Client: We have a nanobody aimed at an acyl carrier protein from Streptosporangiaceae.

Target sequence: MTELEELIGDVISAVGGLSPPVDAVFFESGVTSVMLPALHEKIRRRTGRDFPLTAFFAHPTIRSLAAYLDGPLAAPEPLNDRPQGLAAARRNLRAQLMQRKG

Starting nanobody: QVQLQESGGGLVQAGGSLRLSCAASGRIGIIIFMAWFRQTPGKEREFVAAILFDLGLILYADSVKGRLTISRGNAKNTVSLQMNVLKPDDTAVYYCAARVELGSKNKFYWGQGTQVTVSS

Predicted starting complex, target first:
């Protein structure tokens, strides 16, 4: 259980009253598309990361979405020499998580 | 019970086109969204495209934008995936998926898959 996995799980619980296992596909555990805008907004707000709505389909489990948010956003590893914006977003997430440690 | 059946797969040369279809049958109720995923051996399923009927949105994976188009099919409870400018990297089993609501029940189904092979 990582900090991001716990955060995503908490948001899913708050929006839909659901508690998916971390490795279960969201959509098999009751998450529907009508929930996605609220999930997206709350996760963005709490992590400080701007990620596409498609991430819920591309990374459709708590574990895979958390791994995506912890890595370089919107880019596979071969694009790490790419843009500054992804690095800044990742740094903001880490700083935010450190502040919430208390 | 809902069944999803994909069709339209096959062998095609690089640069070519295919059109996949997925038809839902059974006790469907209301389709909330339909989506396409694909899988190559030894890898996890990869998202391709989705139509979110409840939100009126269409979503695409970055790797397929501009080449693949998801749309409603001609028949009720059908979606299509028009695949243009195909690349060997598009070779995979393509799976249809659907989120449906019937009464108070809300279920997610996978199709059985259709093979797409793009030769160079």
């Amino acid at each position: 259980m990582t900090e991001l996995e716990e955060l995503i799980g908490d948001v899913i619980s708050a929006v839909g009253g659901l508690s998916p296992p971390v490795d279960a596909v969201f959509f098999e555990s009751g998450v529907t598309s009508v929930m996605l805008p609220a999930l997206h907004e709350k996760i963005r707000r709490r992590t400080g990361r701007d990620f596409p709505l498609t991430a819920f389909f591309a990374h459709p489990t708590i574990r895979s979405l958390a791994a995506y948010l912890d890595g370089p956003l919107a880019a596979p590893e071969p694009l790490n020499d790419r843009p500054q914006g992804l690095a800044a977003a990742r740094r903001n997430l880490r700083a935010q998580l450190m502040q919430r440690k208390g | 019970q809902v069944q999803l059946q994909e069709s339209g797969g096959g062998l095609v040369q690089a640069g070519g086109s295919l059109r996949l279809s997925c038809a839902a049958s059974g006790r469907i109720g209301i389709i909330i969204f339909m989506a396409w995923f694909r899988q190559t051996p030894g890898k996890e399923r990869e998202f391709v495209a989705a139509i979110l009927f409840d939100l009126g949105l269409i979503l695409y994976a970055d790797s397929v934008k501009g080449r693949l188009t998801i749309s409603r099919g001609n028949a009720k409870n059908t979606v299509s995936l028009q695949m243009n400018v195909l690349k060997p990297d598009d070779t995979a089993v393509y799976y249809c998926a659907a989120r449906v609501e019937l009464g108070s029940k809300n279920k997610f189904y996978w199709g059985q898959g259709t093979q797409v092979t793009v030769s160079s």

Where do they meet?

Consultant: On a largely helical target surface that includes F27, E28, S33, V34, P37, L53, T54 and F57, plus loop residues G30 to T32. All three CDRs and some framework residues take part. Numbering is sequential along each chain, with no antibody scheme. The structures and binding effects here are all computed, and none is measured.

Client: What does L59N+F108Y do?

Consultant: It ranks far lower than the start. L59, in CDR2, originally rests against target L53, T54 and F57, and F108, in CDR3, against target F27 and E28. The variant has no reliable pose. Polar asparagine may suit L59's hydrophobic surroundings poorly, though either edit could be responsible.

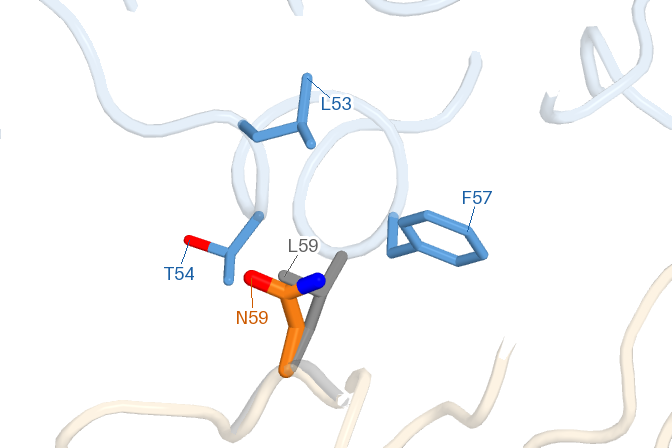
L59N laid onto the earlier pose, with the old side chain gray, the new one orange and target L53, T54 and F57 blue. Only one of the repeated predictions is pictured each time, with dashes for its possible hydrogen bonds; the discussion ignores those that don't recur across predictions.

Client: And F33Y+L52R?

Consultant: This is a poorer predicted binder. F33 in CDR1 and L52 in CDR2 both meet target S33 and F57, and F33 also reaches target F27. Their replacements cannot be placed with confidence. A hydroxyl and a charge may be costly to bury among those rings.

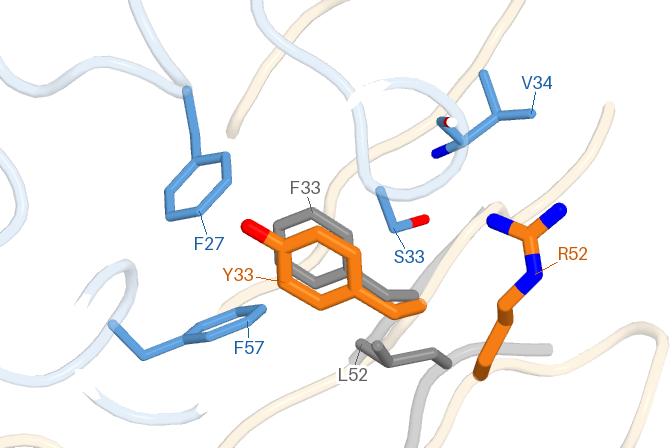
F33Y+L52R laid onto the earlier pose, near target F27, S33 and F57.

Client: How about A50W+R99Y?

Consultant: The predicted effect is strongly negative. A50, in CDR2, sits against target F57, while R99, in CDR3, hydrogen-bonds to the backbone of target F27 and G30. No dependable pose emerges. Tryptophan may crowd the site, and tyrosine may be unable to reproduce those bonds.

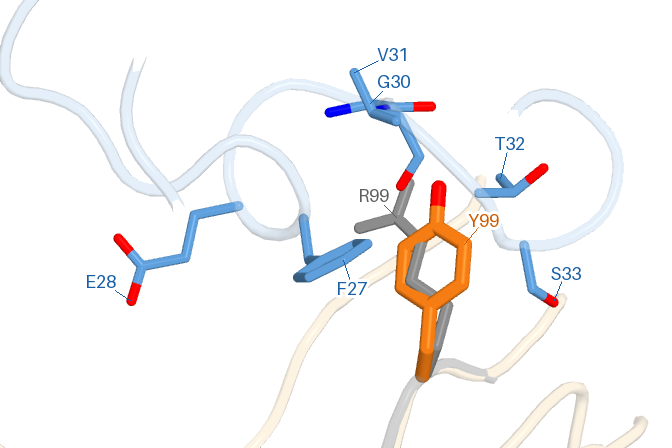
R99Y laid onto the earlier pose, beside target F27 and G30 to T32.

Client: What happens with I32N+F108Y?

Consultant: It ranks higher and becomes the incumbent. In CDR1, I32 only grazes target S33, whereas N32 makes a backbone hydrogen bond with it. Y108 keeps target F27 and E28 and adds V25. The pose shifts, costing F33 its contact with target S33, R99 its packing against target G30, and framework W110 its bond to target E28. Either edit may supply the gain, but Y108 is evidently tolerable, which casts suspicion on L59N earlier.

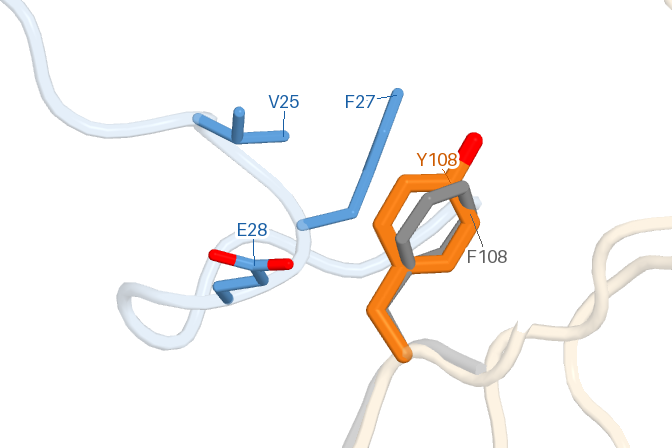
F108Y near target V25, F27 and E28, with the old binder laid onto the new pose.

Client: With those carried forward, what about A50M+L59F?

Consultant: It ranks far below the incumbent, and its placement is uncertain. Both original residues touch target F57. The replacements are hydrophobic but larger, so I suspect a shortage of room at one or both positions.

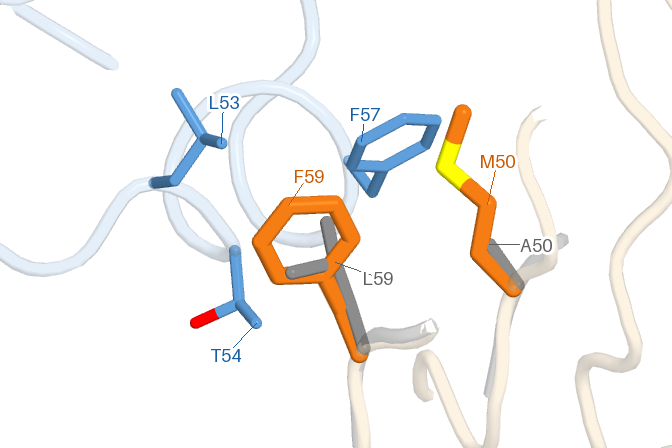
A50M+L59F laid onto the earlier pose, by target L53, T54 and F57.

Client: How does L59T+E101Q+Y108H fare?

Consultant: It is a much poorer predicted binder, with no trustworthy pose. Shorter, more polar side chains replace L59, against target L53, T54 and F57, and Y108, against target V25, F27 and E28. E101, in CDR3, only brushes target T32, so the other edits seem likelier causes.

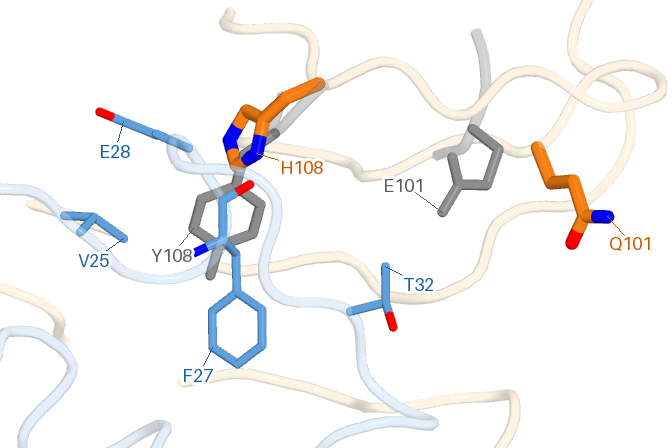
E101Q+Y108H with target V25, F27, E28 and T32.

Client: And E101K+N106S, both in CDR3?

Consultant: The predicted effect is negative. K101 loses glutamate's faint touch on target T32, while S106 grazes target F27 where asparagine has no lasting contact. The pose moves and N32's backbone bond to target S33 disappears, which may matter more than either local change.

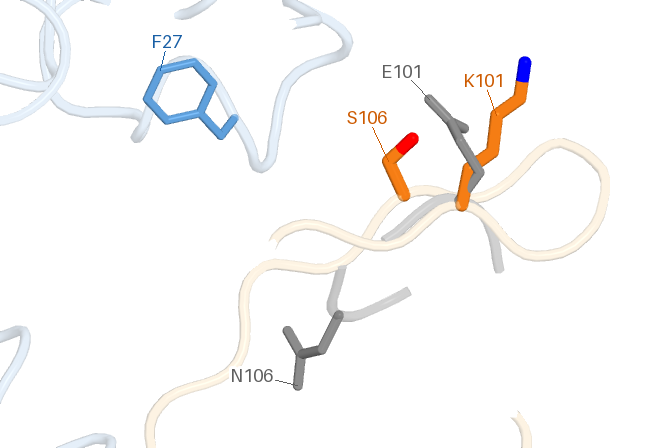
E101K+N106S and target F27, with the old binder laid onto the new pose.

Client: What does F53W+R99Q+G103D give?

Consultant: A better predicted binder, and the new incumbent. In the design it replaces, R99 bonds to the backbone of target F27 and V31. Q99 keeps those bonds and the packing against F27, but releases target T32. Its amide can donate hydrogen bonds, so a positive charge appears unnecessary. The pose shifts and F33 regains target S33. Binder positions 53, in CDR2, and 103, in CDR3, have no steady contact before or after, yet cannot be excluded from the credit.

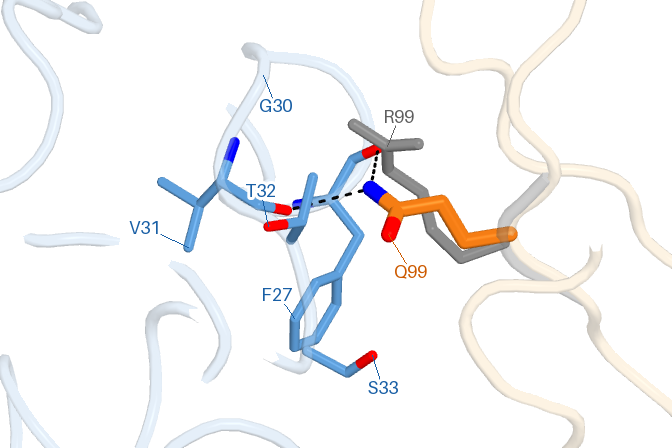
R99Q beside target F27 and G30 to S33.

Client: Building on that, L57R+K107Y?

Consultant: The ranking is essentially unchanged, so the incumbent stays. In CDR2, L57 skims target L53, and R57 skims both L53 and P37. Position 107, in CDR3, stays clear of the target, while Q99 picks up target T32. Both edited positions look peripheral, which could explain the tolerance.

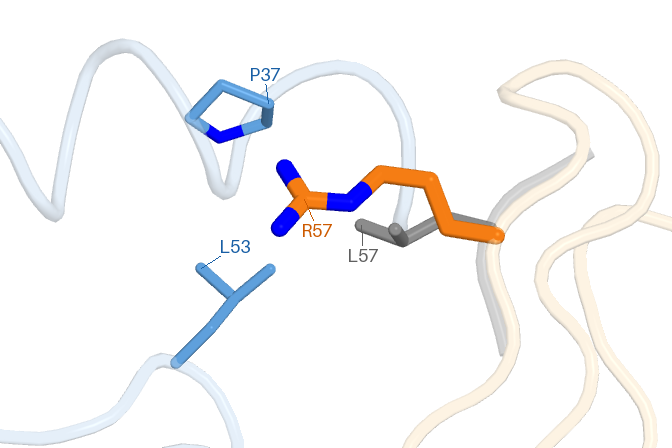
L57R near target P37 and L53.

Client: What about L55V+Y108L?

Consultant: The predicted effect is about neutral, and neither edit is kept. In CDR2, L55 covers target V34 and P37, but valine reaches only V34. L108 holds target F27 and E28 while losing V25, and N106 settles against target T32. A sizeable hydrophobic side chain can apparently stand in for the ring at 108.

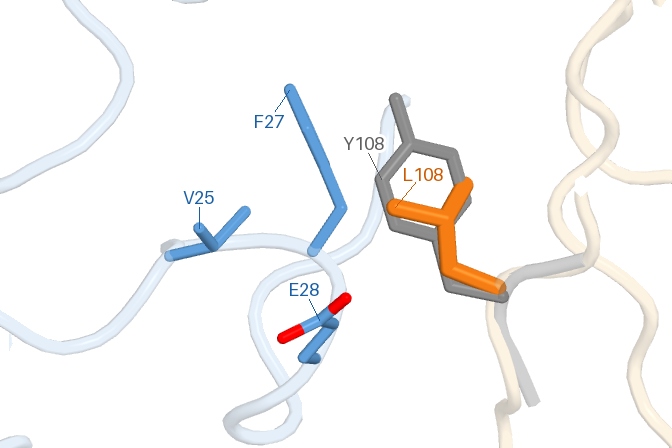
Y108L by target V25, F27 and E28, with the old binder laid onto the new pose.

Client: And D54G+Q99N+Y108E?

Consultant: It ranks far lower. D54, in CDR2, only brushes target S33 and V34 in the incumbent, and glycine brushes S33 alone. The shorter N99 keeps the backbone bond to target F27 but loses that packing and the bond to target V31. E108 abandons target V25 and F27 and lies against E28, where like charges may repel. As the pose shifts, F33 loses target S33 and framework F47 loses target A58.

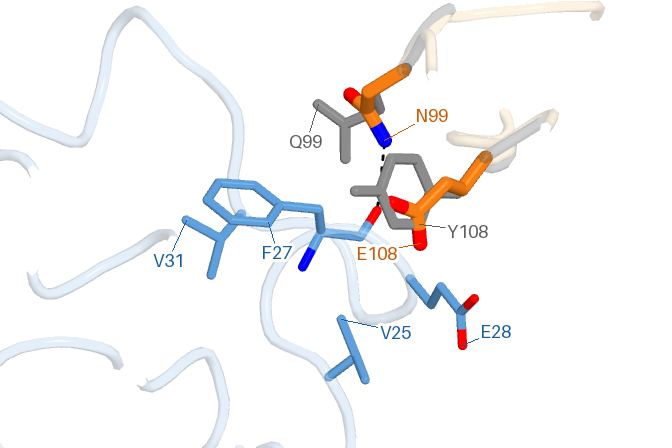
Q99N+Y108E near target V25, F27, E28 and V31, with the old binder laid onto the new pose.

Client: How does N32Q+L52P+L57K compare?

Consultant: It is a far poorer predicted binder. Q32 trades the backbone bond with target S33 for contact with target T32. P52 loses target F57 and scarcely reaches S33, and K57 drifts from target L53. In the shifted pose Q99 gains target T32, but L55 leaves target V34 and P37. Proline may distort CDR2, though it is not tested alone.

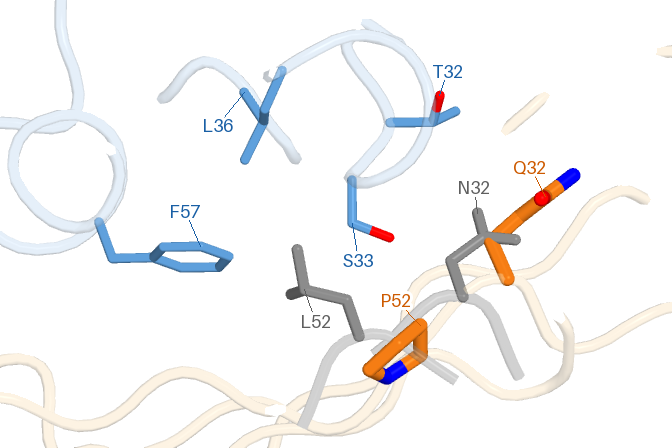
N32Q+L52P with target T32, S33, L36 and F57.

Client: What comes of L52I+N106H?

Consultant: The predicted effect is negative. I52 meets target S33 and F57 just as leucine does, and H106 leans on target T32, where asparagine only grazes G30 and T32. These contacts don't explain the drop.

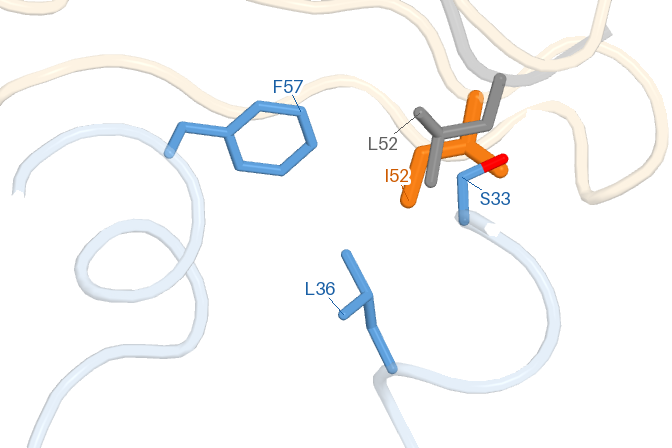
L52I beside target S33, L36 and F57.

Client: And L59F+Y108K?

Consultant: It ranks much lower, and no pose is convincing. L59's fit against target L53, T54 and F57 is again exchanged for a larger ring, and lysine brings a charge to where Y108 covers target V25 and F27. Either could outweigh any attraction to target E28.

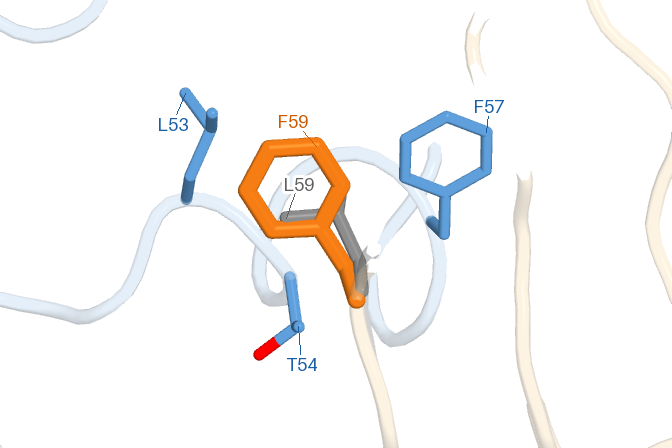
L59F laid onto the earlier pose, next to target L53, T54 and F57.

Client: What about L55N+Y108N?

Consultant: The predicted effect is heavily negative. N55 loses target V34 and P37, and N108 loses target V25 and hardly reaches F27 and E28. Valine and leucine are tolerated at these same positions, so the loss of hydrophobic cover is a plausible cause.

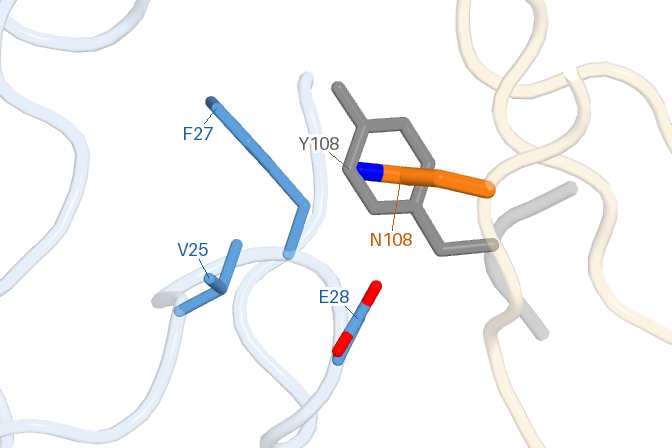
Y108N with target V25, F27 and E28.

Client: How does N106Y+Y108G do?

Consultant: It is a much poorer predicted binder. Y106 firms up the contact with target T32, but G108 retains only a trace of tyrosine's, at target F27. W110 now lies against target F27 and bonds to E28, apparently without making up for the missing side chain.

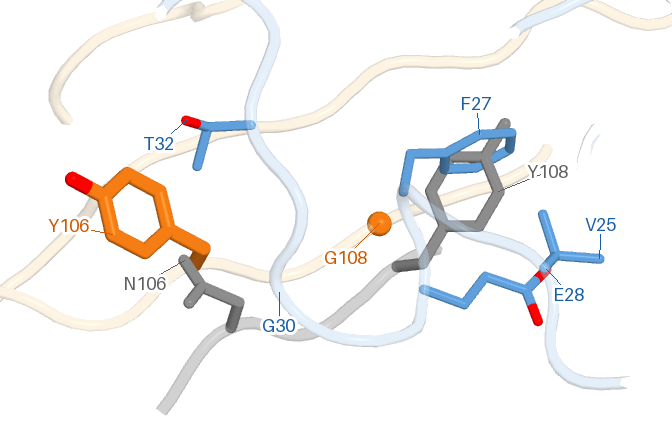
N106Y+Y108G near target V25, F27, E28, G30 and T32.

Client: And D54S+L55R?

Consultant: It ranks lower. S54 keeps a light touch on target V34 and loses the one on S33, while R55 gives up target V34 and P37. Those nonpolar side chains offer arginine no charged partner, so L55R seems the likelier cause.

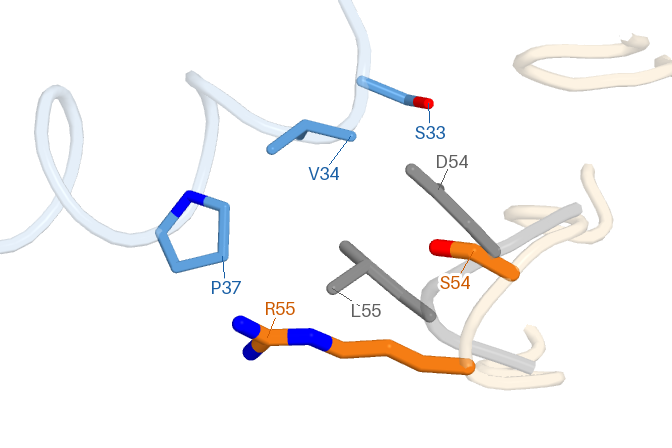
D54S+L55R by target S33, V34 and P37.

Client: What does F33I+L59R do?

Consultant: It falls far below the incumbent in rank, and its pose is unresolved. Isoleucine removes the ring that meets target F27, S33 and F57, and arginine brings a charge toward target L53, T54 and F57. Both plausibly disrupt packing around F57.

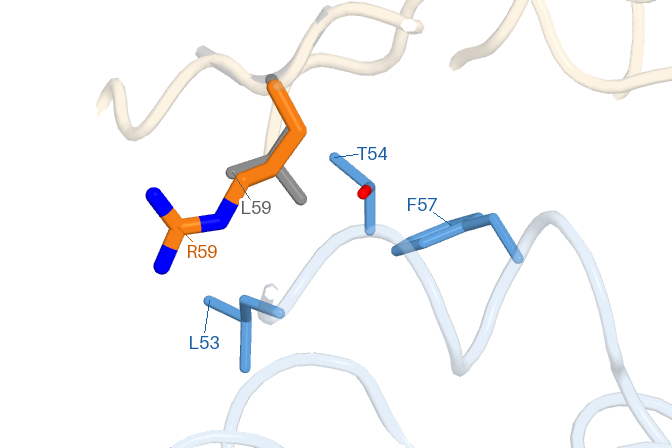
L59R laid onto the earlier pose, near target L53, T54 and F57.

Client: And I30S+G56N?

Consultant: The predicted effect is positive, so it becomes the incumbent. Neither binder position 30, in CDR1, nor 56, in CDR2, has a steady target contact before or after. N106 gains packing against target T32. An indirect effect on loop shape is possible, but the contacts leave the gain largely unexplained.

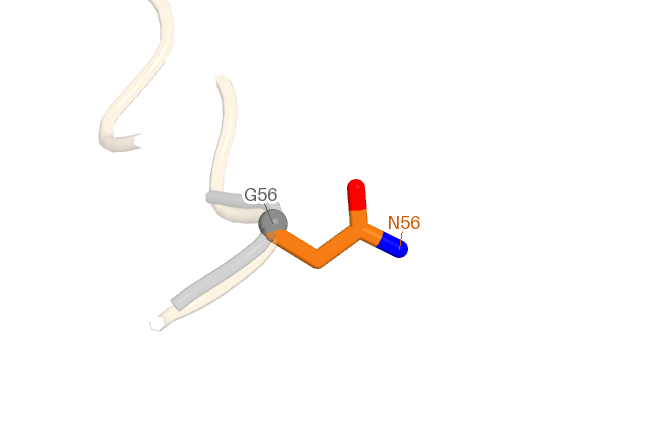
G56N, with no target residue close enough to be drawn.

Client: Which design comes out best overall?

Consultant: That one, carrying I30S+I32N+F53W+G56N+R99Q+G103D+F108Y. It ranks far higher than the start, and its predicted interface is confident.

Final nanobody: QVQLQESGGGLVQAGGSLRLSCAASGRIGSINFMAWFRQTPGKEREFVAAILWDLNLILYADSVKGRLTISRGNAKNTVSLQMNVLKPDDTAVYYCAAQVELDSKNKYYWGQGTQVTVSS

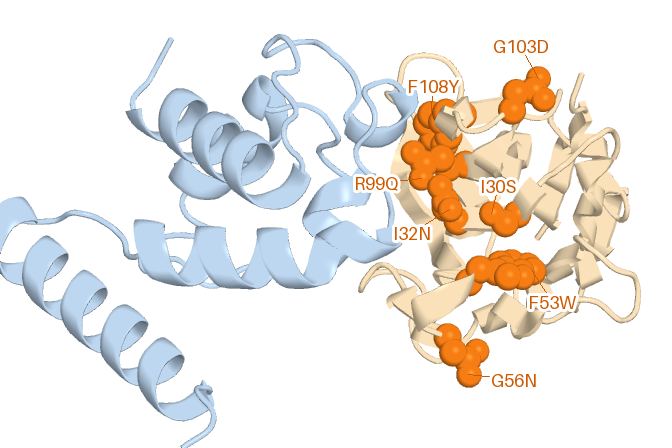
The whole final complex, with the target pale blue, the binder pale orange and side chains that differ from the start as orange spheres.

Client: So what does this target want from a binder?

Consultant: The predictions favor close hydrophobic packing around target F57, supplied by binder F33, F47, A50, L52 and L59. Every variant that replaces L59 or enlarges A50 ranks far lower. They also favor a nonpolar side chain at binder 55, leucine or valine, against target V34, and a substantial hydrophobic one at 108 against target F27. Tyrosine there also reaches target V25, though leucine is tolerated.

The favored polar contacts involve backbone: binder N32 bonds with target S33, and Q99 reaches the backbone of target F27 and V31, which asparagine only partly manages. Binder 57 and 107 appear more forgiving.

The predictions argue against extra bulk or charge around target F57, proline at binder 52, polar replacements at 55, and glycine or strongly polar residues at 108. Since every variant combines edits, each preference remains an inference, firmest where the pattern recurs, as at binder 59 and 108.